How can a helical minibinder cover a surface where nonpolar side chains, exposed backbone and charges of both signs lie close together? Any polar group it buries loses water and needs a new partner. That is the problem at this site on a pyridoxamine 5'-phosphate oxidase N-terminal domain-containing protein from Actinomycetota. All structures here are modeled, and the binding effects are estimates that no experiment has tested.

Target: MFDPAVRFTQSPVARLATVTPEGIPHVVPVVFAVDNDLIFTAVDAKPKSTRRLRRLTNIERTPQVSLLVDHYDDDWTQLWWVRADGVAQIHPAGAVLHTGYRLLRAKYAQYQSVLLDGPVICVAVRRWSSWHA

Starting binder: NIIAELKRTIEAKEDRAVQLKSQMAKIKRDQEDAGGPTKEGDAEHAAKKKVFDELNIQIDALVAVLAKLEAAQ

The two are predicted to dock like this:
């Protein structure tokens, strides 16, 4: 059966949509982990002092965000997508950061060698939307 | 083992803090679905936020103690 929460949670990459202070859309790919209605994604730490990530600036000004996961197949009877719409918060320290790191390390073996030392974005999902063929 | 016990305590407090964050998010969603903030919802959210903030203070202190114990090992 099509289970949107499972399909979203198991997907390796989502597209994170944020809005600039000028109201313009911005979309980037992210790796992420899910715990209930919380979605965690990490921000690269190095070198942080000389470059600002657009998504962090956008979230600080306009915390409403969306994440989209989809599946494309040349057999269009297999298509689906799942979208989470929610409110993002940036956590540079504390329990949400540490839990985010644990969940990301559990989902992505690459984090055994790639350092997690930047802030975590935590999205509190307000609405799940989906479609399938 | 003191270090192992401290790690378990920190993790338990972290799990509780994240559960509170999820509960606070649900309060905001319920308010949106009902047409806006209520005094009761705002009070419940504030009470949970206070506990969440206290837990983060406790966690920070315990993490600092753990770091010192590990360095002395």
């Amino acid at each position: 059966m099509f289970d949107p929460a499972v399909r979203f949670t198991q997907s390796p990459v989502a597209r994170l949509a944020t809005v600039t202070p000028e109201g313009i859309p911005h979309v980037v790919p992210v790796v992420f982990a899910v715990d209930n209605d919380l979605i965690f994604t990490a921000v690269d730490a190095k070198p942080k002092s000389t470059r600002r990530l657009r998504r962090l600036t956008n979230i600080e000004r306009t915390p409403q965000v969306s994440l989209l996961v989809d599946h494309y197949d040349d057999d269009w009877t297999q298509l689906w997508w799942v979208r989470a719409d929610g409110v993002a918060q940036i956590h540079p320290a504390g329990a949400v950061l540490h839990t985010g790191y644990r969940l990301l390390r559990a989902k992505y073996a690459q984090y055994q060698s790639v350092l997690l030392d930047g802030p975590v974005i935590c999205v509190a999902v307000r609405r799940w939307s989906s479609w399938h063929a | 083992n003191i270090i192992a016990e401290l790690k378990r305590t920190i993790e338990a407090k972290e799990d509780r803090a994240v559960q509170l964050k999820s509960q606070m998010a649900k309060i905001k969603r319920d308010q949106e679905d009902a047409g806006g903030p209520t005094k009761e919802g705002d009070a419940e959210h504030a009470a949970k936020k206070k506990v969440f903030d206290e837990l983060n203070i406790q966690i920070d202190a315990l993490v600092a103690v753990l770091a010192k114990l590990e360095a002395a090992q």

Each trial edits the reference, the best binder so far, beginning with this one.

## Trial 1: E14I/A25N

Q: On the binder's first helix, Glu14 lies against target Ala95 and His98, hydrogen-bonds to His98 and pairs with Arg102. Binder Ala25 grazes target Ala124 and Arg126. What does E14I/A25N do?

A: Computed binding goes up, and this becomes the reference. Ile14 keeps the packing without the polar links. Asn25 rests on target Ala124 and hydrogen-bonds to Arg126 and the Val125 backbone. Nearby contacts rearrange, with binder Asp60 gaining a hydrogen bond. The new bonds may help, but neither edit is tested alone.

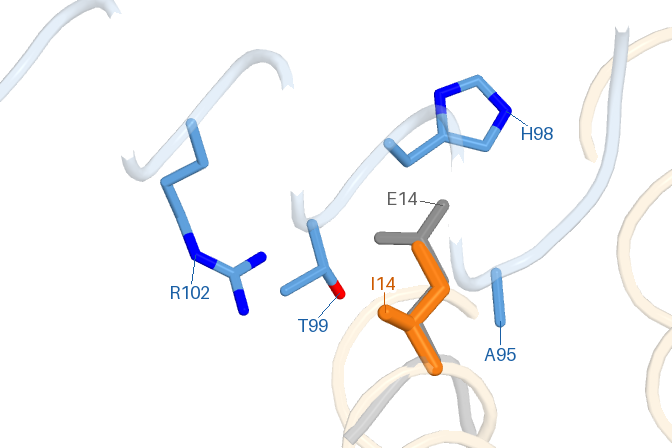
E14I is shown with the old side chain gray, the new one orange, and target Ala95, His98, Thr99 and Arg102 blue. Each close-up shows one of several predicted models, with close polar atoms joined by dashes; some don't hold up in repeat predictions, and the text doesn't count them.

## Trial 2: D15Y/E32D

Q: Binder Asp15 forms a salt bridge with target Arg102, and binder Glu32 packs and pairs with target Arg126. How does D15Y/E32D fare?

A: It comes out far behind in the prediction and is dropped. The binder cannot be placed reliably, so lost charge pairing is only a possible cause.

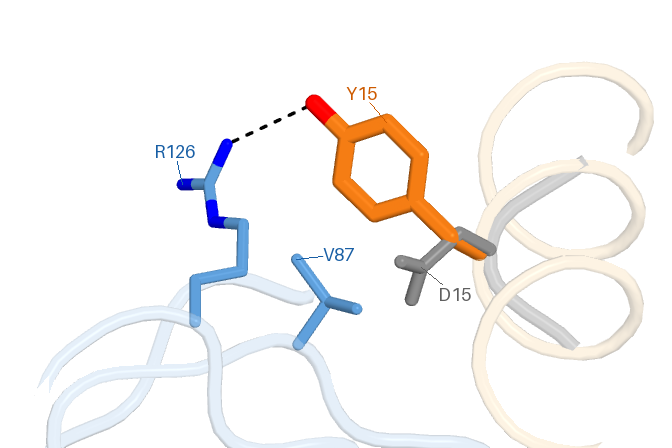
D15Y appears with target Val87 and Arg126, the old binder superimposed on the new pose.

## Trial 3: D60N

Q: Asp60, on the binder's second helix, hydrogen-bonds to the backbone of target Gly94. Does D60N matter?

A: It is computed to be strongly favorable and is carried forward. Asn60 still bonds to Gly94, while binder Lys21 gains packing on target Val96 and Cys122, and binder Val63 on target His98. A neutral amide probably costs less to bury against this loop than a carboxylate, and it can also donate hydrogen bonds.

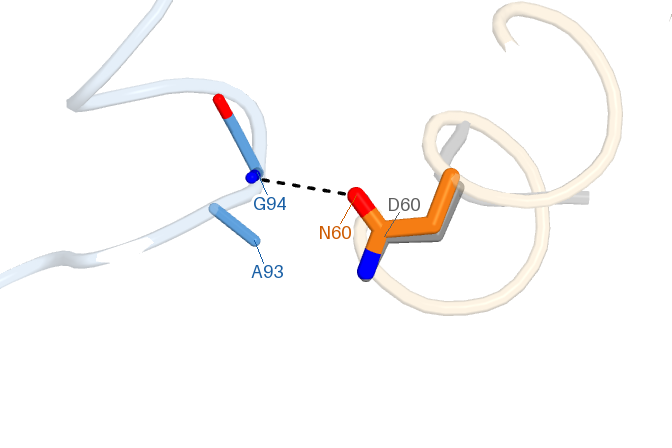
D60N is drawn beside target Ala93 and Gly94.

## Trial 4: I14T/S22D

Q: Binder Ile14 covers target Ala95 and His98, and binder Ser22 hydrogen-bonds to target Asp37. What follows from I14T/S22D?

A: Computed binding goes down sharply, so the reference stands. The binder shifts, neither new residue holds a contact, and its Asn25 loses a hydrogen bond to target Asp37. Repulsion between the aspartates, reduced nonpolar surface at position 14, or both could be responsible.

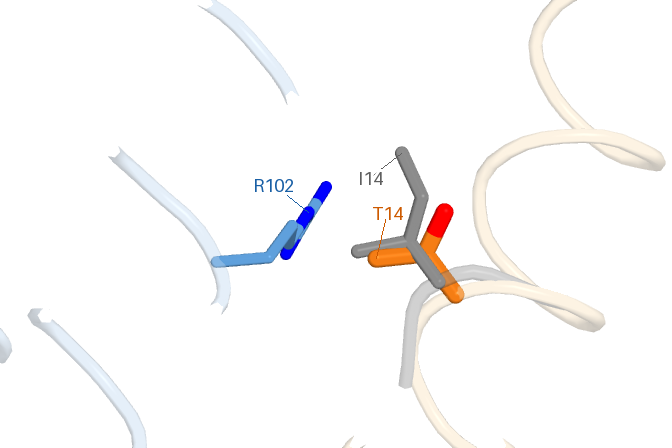
I14T appears with target Arg102, the old binder overlaid on the new pose.

## Trial 5: V18T/N25I

Q: Binder Val18 sits against target Ala95 and Thr99. Binder Asn25 hydrogen-bonds to target Asp37, Arg126 and the Val125 backbone. Where does V18T/N25I land?

A: It lands far behind in the prediction and is set aside. No trustworthy pose emerges. Plausibly both edits mismatch their surroundings: threonine brings a hydroxyl to a packing site, and isoleucine's side chain cannot hydrogen-bond.

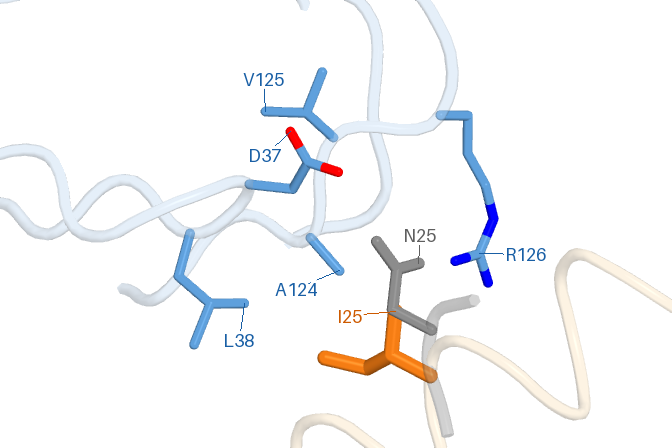
N25I is shown among target Asp37, Leu38, Ala124, Val125 and Arg126.

## Trial 6: K21D/R29F

Q: Binder Lys21 lies along target Leu38, Val96 and Cys122 and hydrogen-bonds to Gln89. Binder Arg29 pairs with target Asp37 and leans on Arg126. What about K21D/R29F?

A: The pair is computed to be highly unfavorable and is discarded. Asp21 touches only target Val96, while Phe29 meets target Val87, Ala124 and Arg126. Target Asp37 loses its salt bridge and its bonds from binder Ser22 and Asn25, which the new contacts apparently cannot repay.

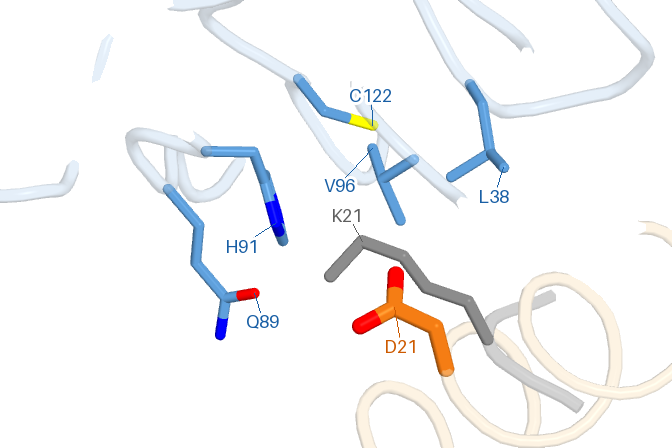
K21D is drawn with target Leu38, Gln89, His91, Val96 and Cys122.

## Trial 7: N25E/R29Q

Q: Binder Asn25 and Arg29 both engage target Asp37 and Arg126. How does N25E/R29Q compare?

A: Computed binding goes down steeply, and the reference stays. The binder's placement is uncertain, but adding an acid while removing a positive charge probably suits Asp37 poorly.

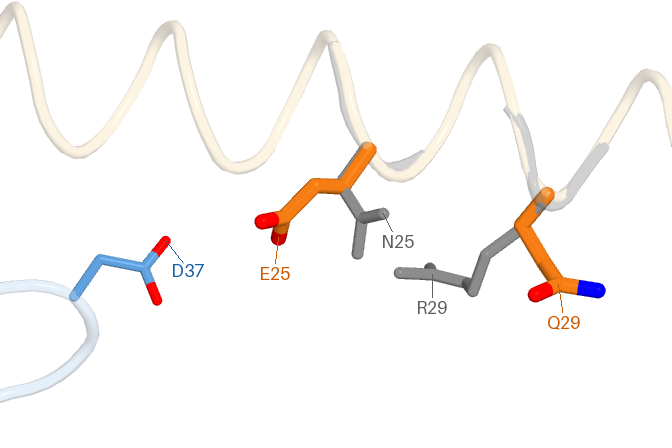
N25E/R29Q appears with target Asp37, the old binder superimposed on the new pose.

## Trial 8: R29E/N60S

Q: Binder Arg29 pairs with target Asp37, and binder Asn60 bonds to the target's Gly94 backbone. What does R29E/N60S bring?

A: This variant comes out far behind in the prediction and is not kept. There is no dependable pose to inspect. Glutamate may repel Asp37, and serine may be too short to reach Gly94.

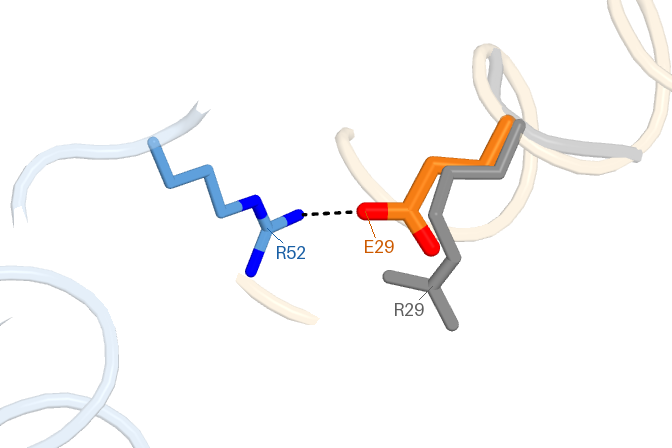
R29E appears with target Arg52, the old binder overlaid on the new pose.

## Trial 9: K21L/N56S

Q: Binder Lys21 contacts target Leu38, Gln89, Val96 and Cys122, while binder Asn56 hydrogen-bonds to the target's Ala95 backbone. What happens with K21L/N56S?

A: It is computed to be very unfavorable, leaving the reference in place. Leu21 touches only target Leu38, and Ser56 has no lasting contact. Losses at either position could explain this.

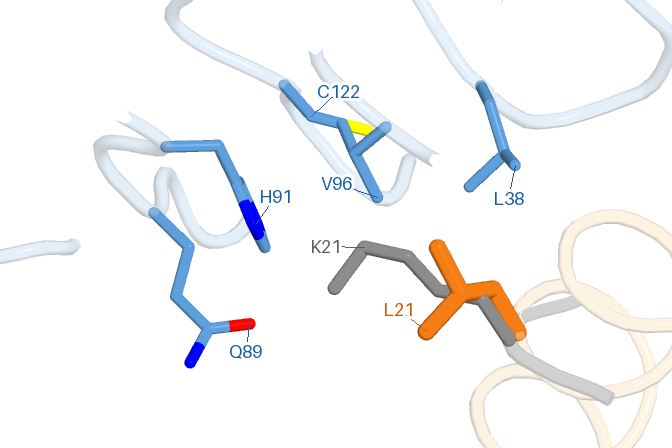
K21L is shown with target Leu38, Gln89, His91, Val96 and Cys122.

## Trial 10: V18I/K21L

Q: Binder Val18 meets target Ala95 and Thr99, and binder Lys21 has the contacts just described. How does V18I/K21L fare?

A: It comes out ahead in the prediction and becomes the reference. Ile18 adds target Val96 to its partners, perhaps filling space that valine leaves open. Leu21 again touches only target Leu38. Since leucine is tolerated here, N56S is the likelier culprit in trial 9.

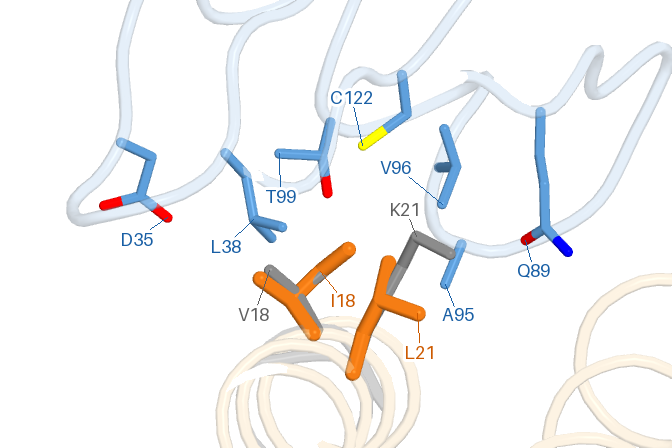
V18I/K21L is drawn among target Asp35, Leu38, Gln89, Ala95, Val96, Thr99 and Cys122.

## Trial 11: K28M/E32F

Q: Binder Lys28 and Glu32 both rest against target Arg126, Glu32 with a salt bridge. What does K28M/E32F change?

A: Computed binding holds about level, and the reference remains. Met28 keeps the packing, while Phe32 only brushes target Arg127. The salt bridge seems dispensable here.

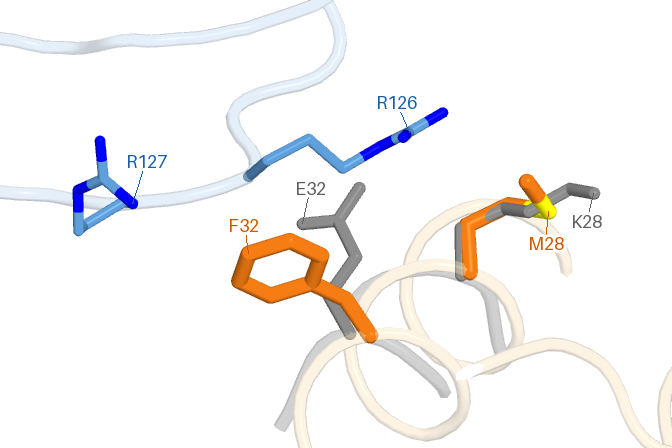
K28M/E32F is shown beside target Arg126 and Arg127.

## Trial 12: I59V/A64P

Q: Binder Ile59 lies on target Gly94 and Ala95, while binder Ala64 has no regular target partner. What comes of I59V/A64P?

A: The prediction is roughly a tie, so neither edit is kept. Val59 skims target Gly94 and His98, and Pro64 gains no partner. Proline usually strains a helix, and the contacts do not explain its tolerance.

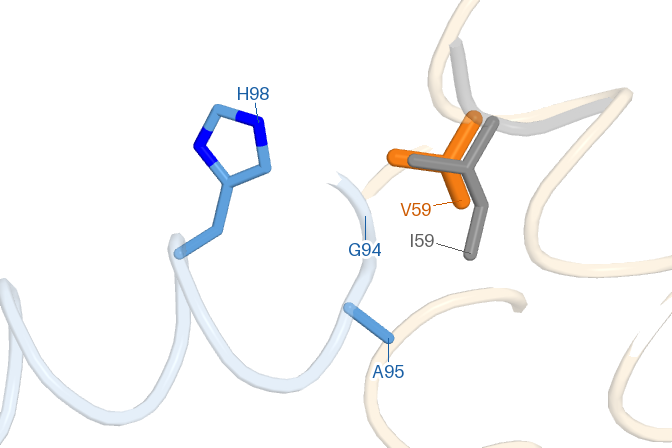
I59V appears with target Gly94, Ala95 and His98.

## Trial 13: I59V

Q: What does I59V do alone, shortening the binder side chain that covers target Gly94 and Ala95?

A: Computed binding is essentially unchanged, and the reference stands. Val59 lightly touches target Gly94, Ala95 and His98, suggesting that isoleucine's closer packing adds little.

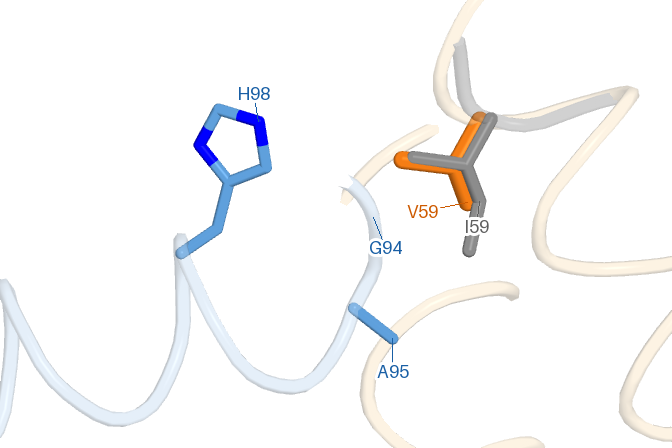
I59V is drawn against target Gly94, Ala95 and His98.

## Trial 14: E32I/V63A

Q: Binder Glu32 pairs with target Arg126, and binder Val63 leans on target His98. Where does E32I/V63A land?

A: It comes out about even in the prediction and is not adopted. Ile32 packs against Arg126 without a salt bridge, and Ala63 hardly reaches His98. Both positions appear secondary.

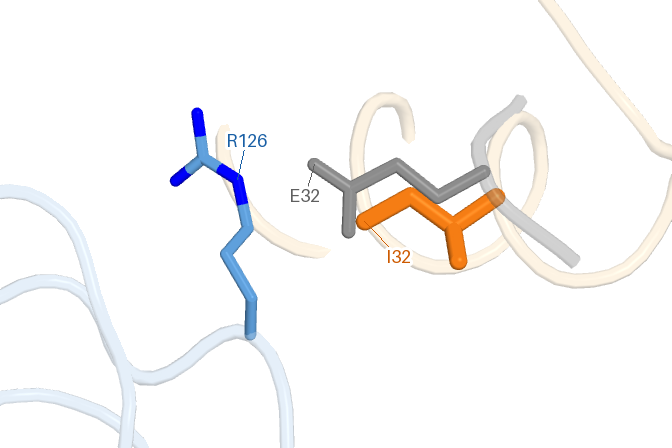
E32I is shown with target Arg126.

## Trial 15: A64E/K68E

Q: Neither Ala64 nor Lys68 of the binder consistently touches the target. Does A64E/K68E matter?

A: It is computed to be about neutral, and the reference stays. Neither glutamate engages the target, which probably explains why the added negative charge is tolerated.

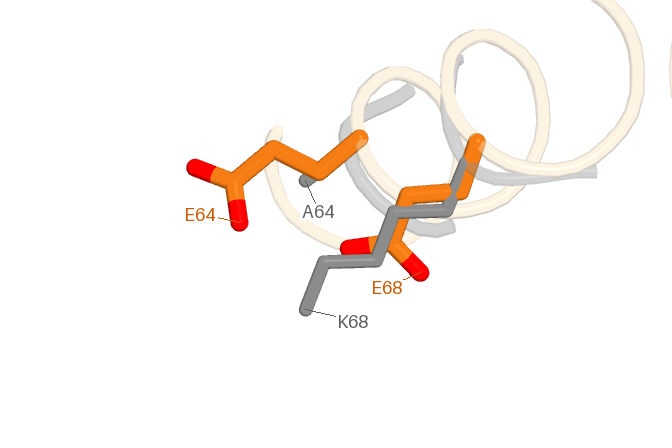
A64E/K68E is shown with no target residue near enough to draw.

## Trial 16: N1S/Q58K

Q: Binder Asn1, at the chain's start, and Gln58, on its second helix, lack stable target contacts. What does N1S/Q58K do?

A: Computed binding scarcely moves, and the edits are left out. Both new residues remain unengaged, the likely reason.

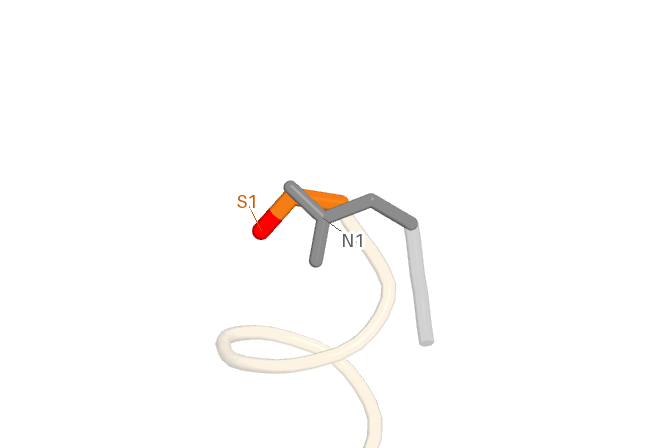
N1S is shown with no target residue within drawing range.

## What the target wants

The best design is the reference from trial 10, carrying E14I/V18I/K21L/A25N/D60N. It comes out far ahead of the start in the prediction, with a confidently modeled interface.

Final binder: NIIAELKRTIEAKIDRAIQLLSQMNKIKRDQEDAGGPTKEGDAEHAAKKKVFDELNIQINALVAVLAKLEAAQ

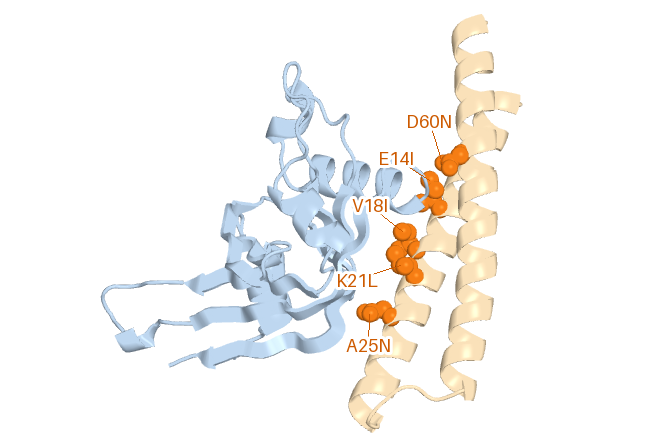
The final complex shows the target in pale blue, the binder in pale orange, and side chains that differ from the start as orange spheres.

The predictions favor nonpolar side chains at binder positions 14, 18 and 21, covering the target's helix from Ala95 to Thr99 and the neighboring Leu38. Farther along, they favor a polar set: binder Ser22, Asn25 and Arg29 around target Asp37, with Asn25 also bonding to target Arg126 and the Val125 backbone. On the second helix, they favor neutral amides, binder Asn56 and Asn60, against the target backbone at Ala95 and Gly94. Only D60N has its benefit isolated.

Binder positions 28, 32, 59 and 63 tolerate the substitutions in trials 11 to 14. The predictions argue against aspartate at 60 and, less certainly because the edits come in pairs, against acids at 21, 22, 25 or 29, threonine at 14 or 18, isoleucine at 25, serine at 56 or 60, and D15Y/E32D.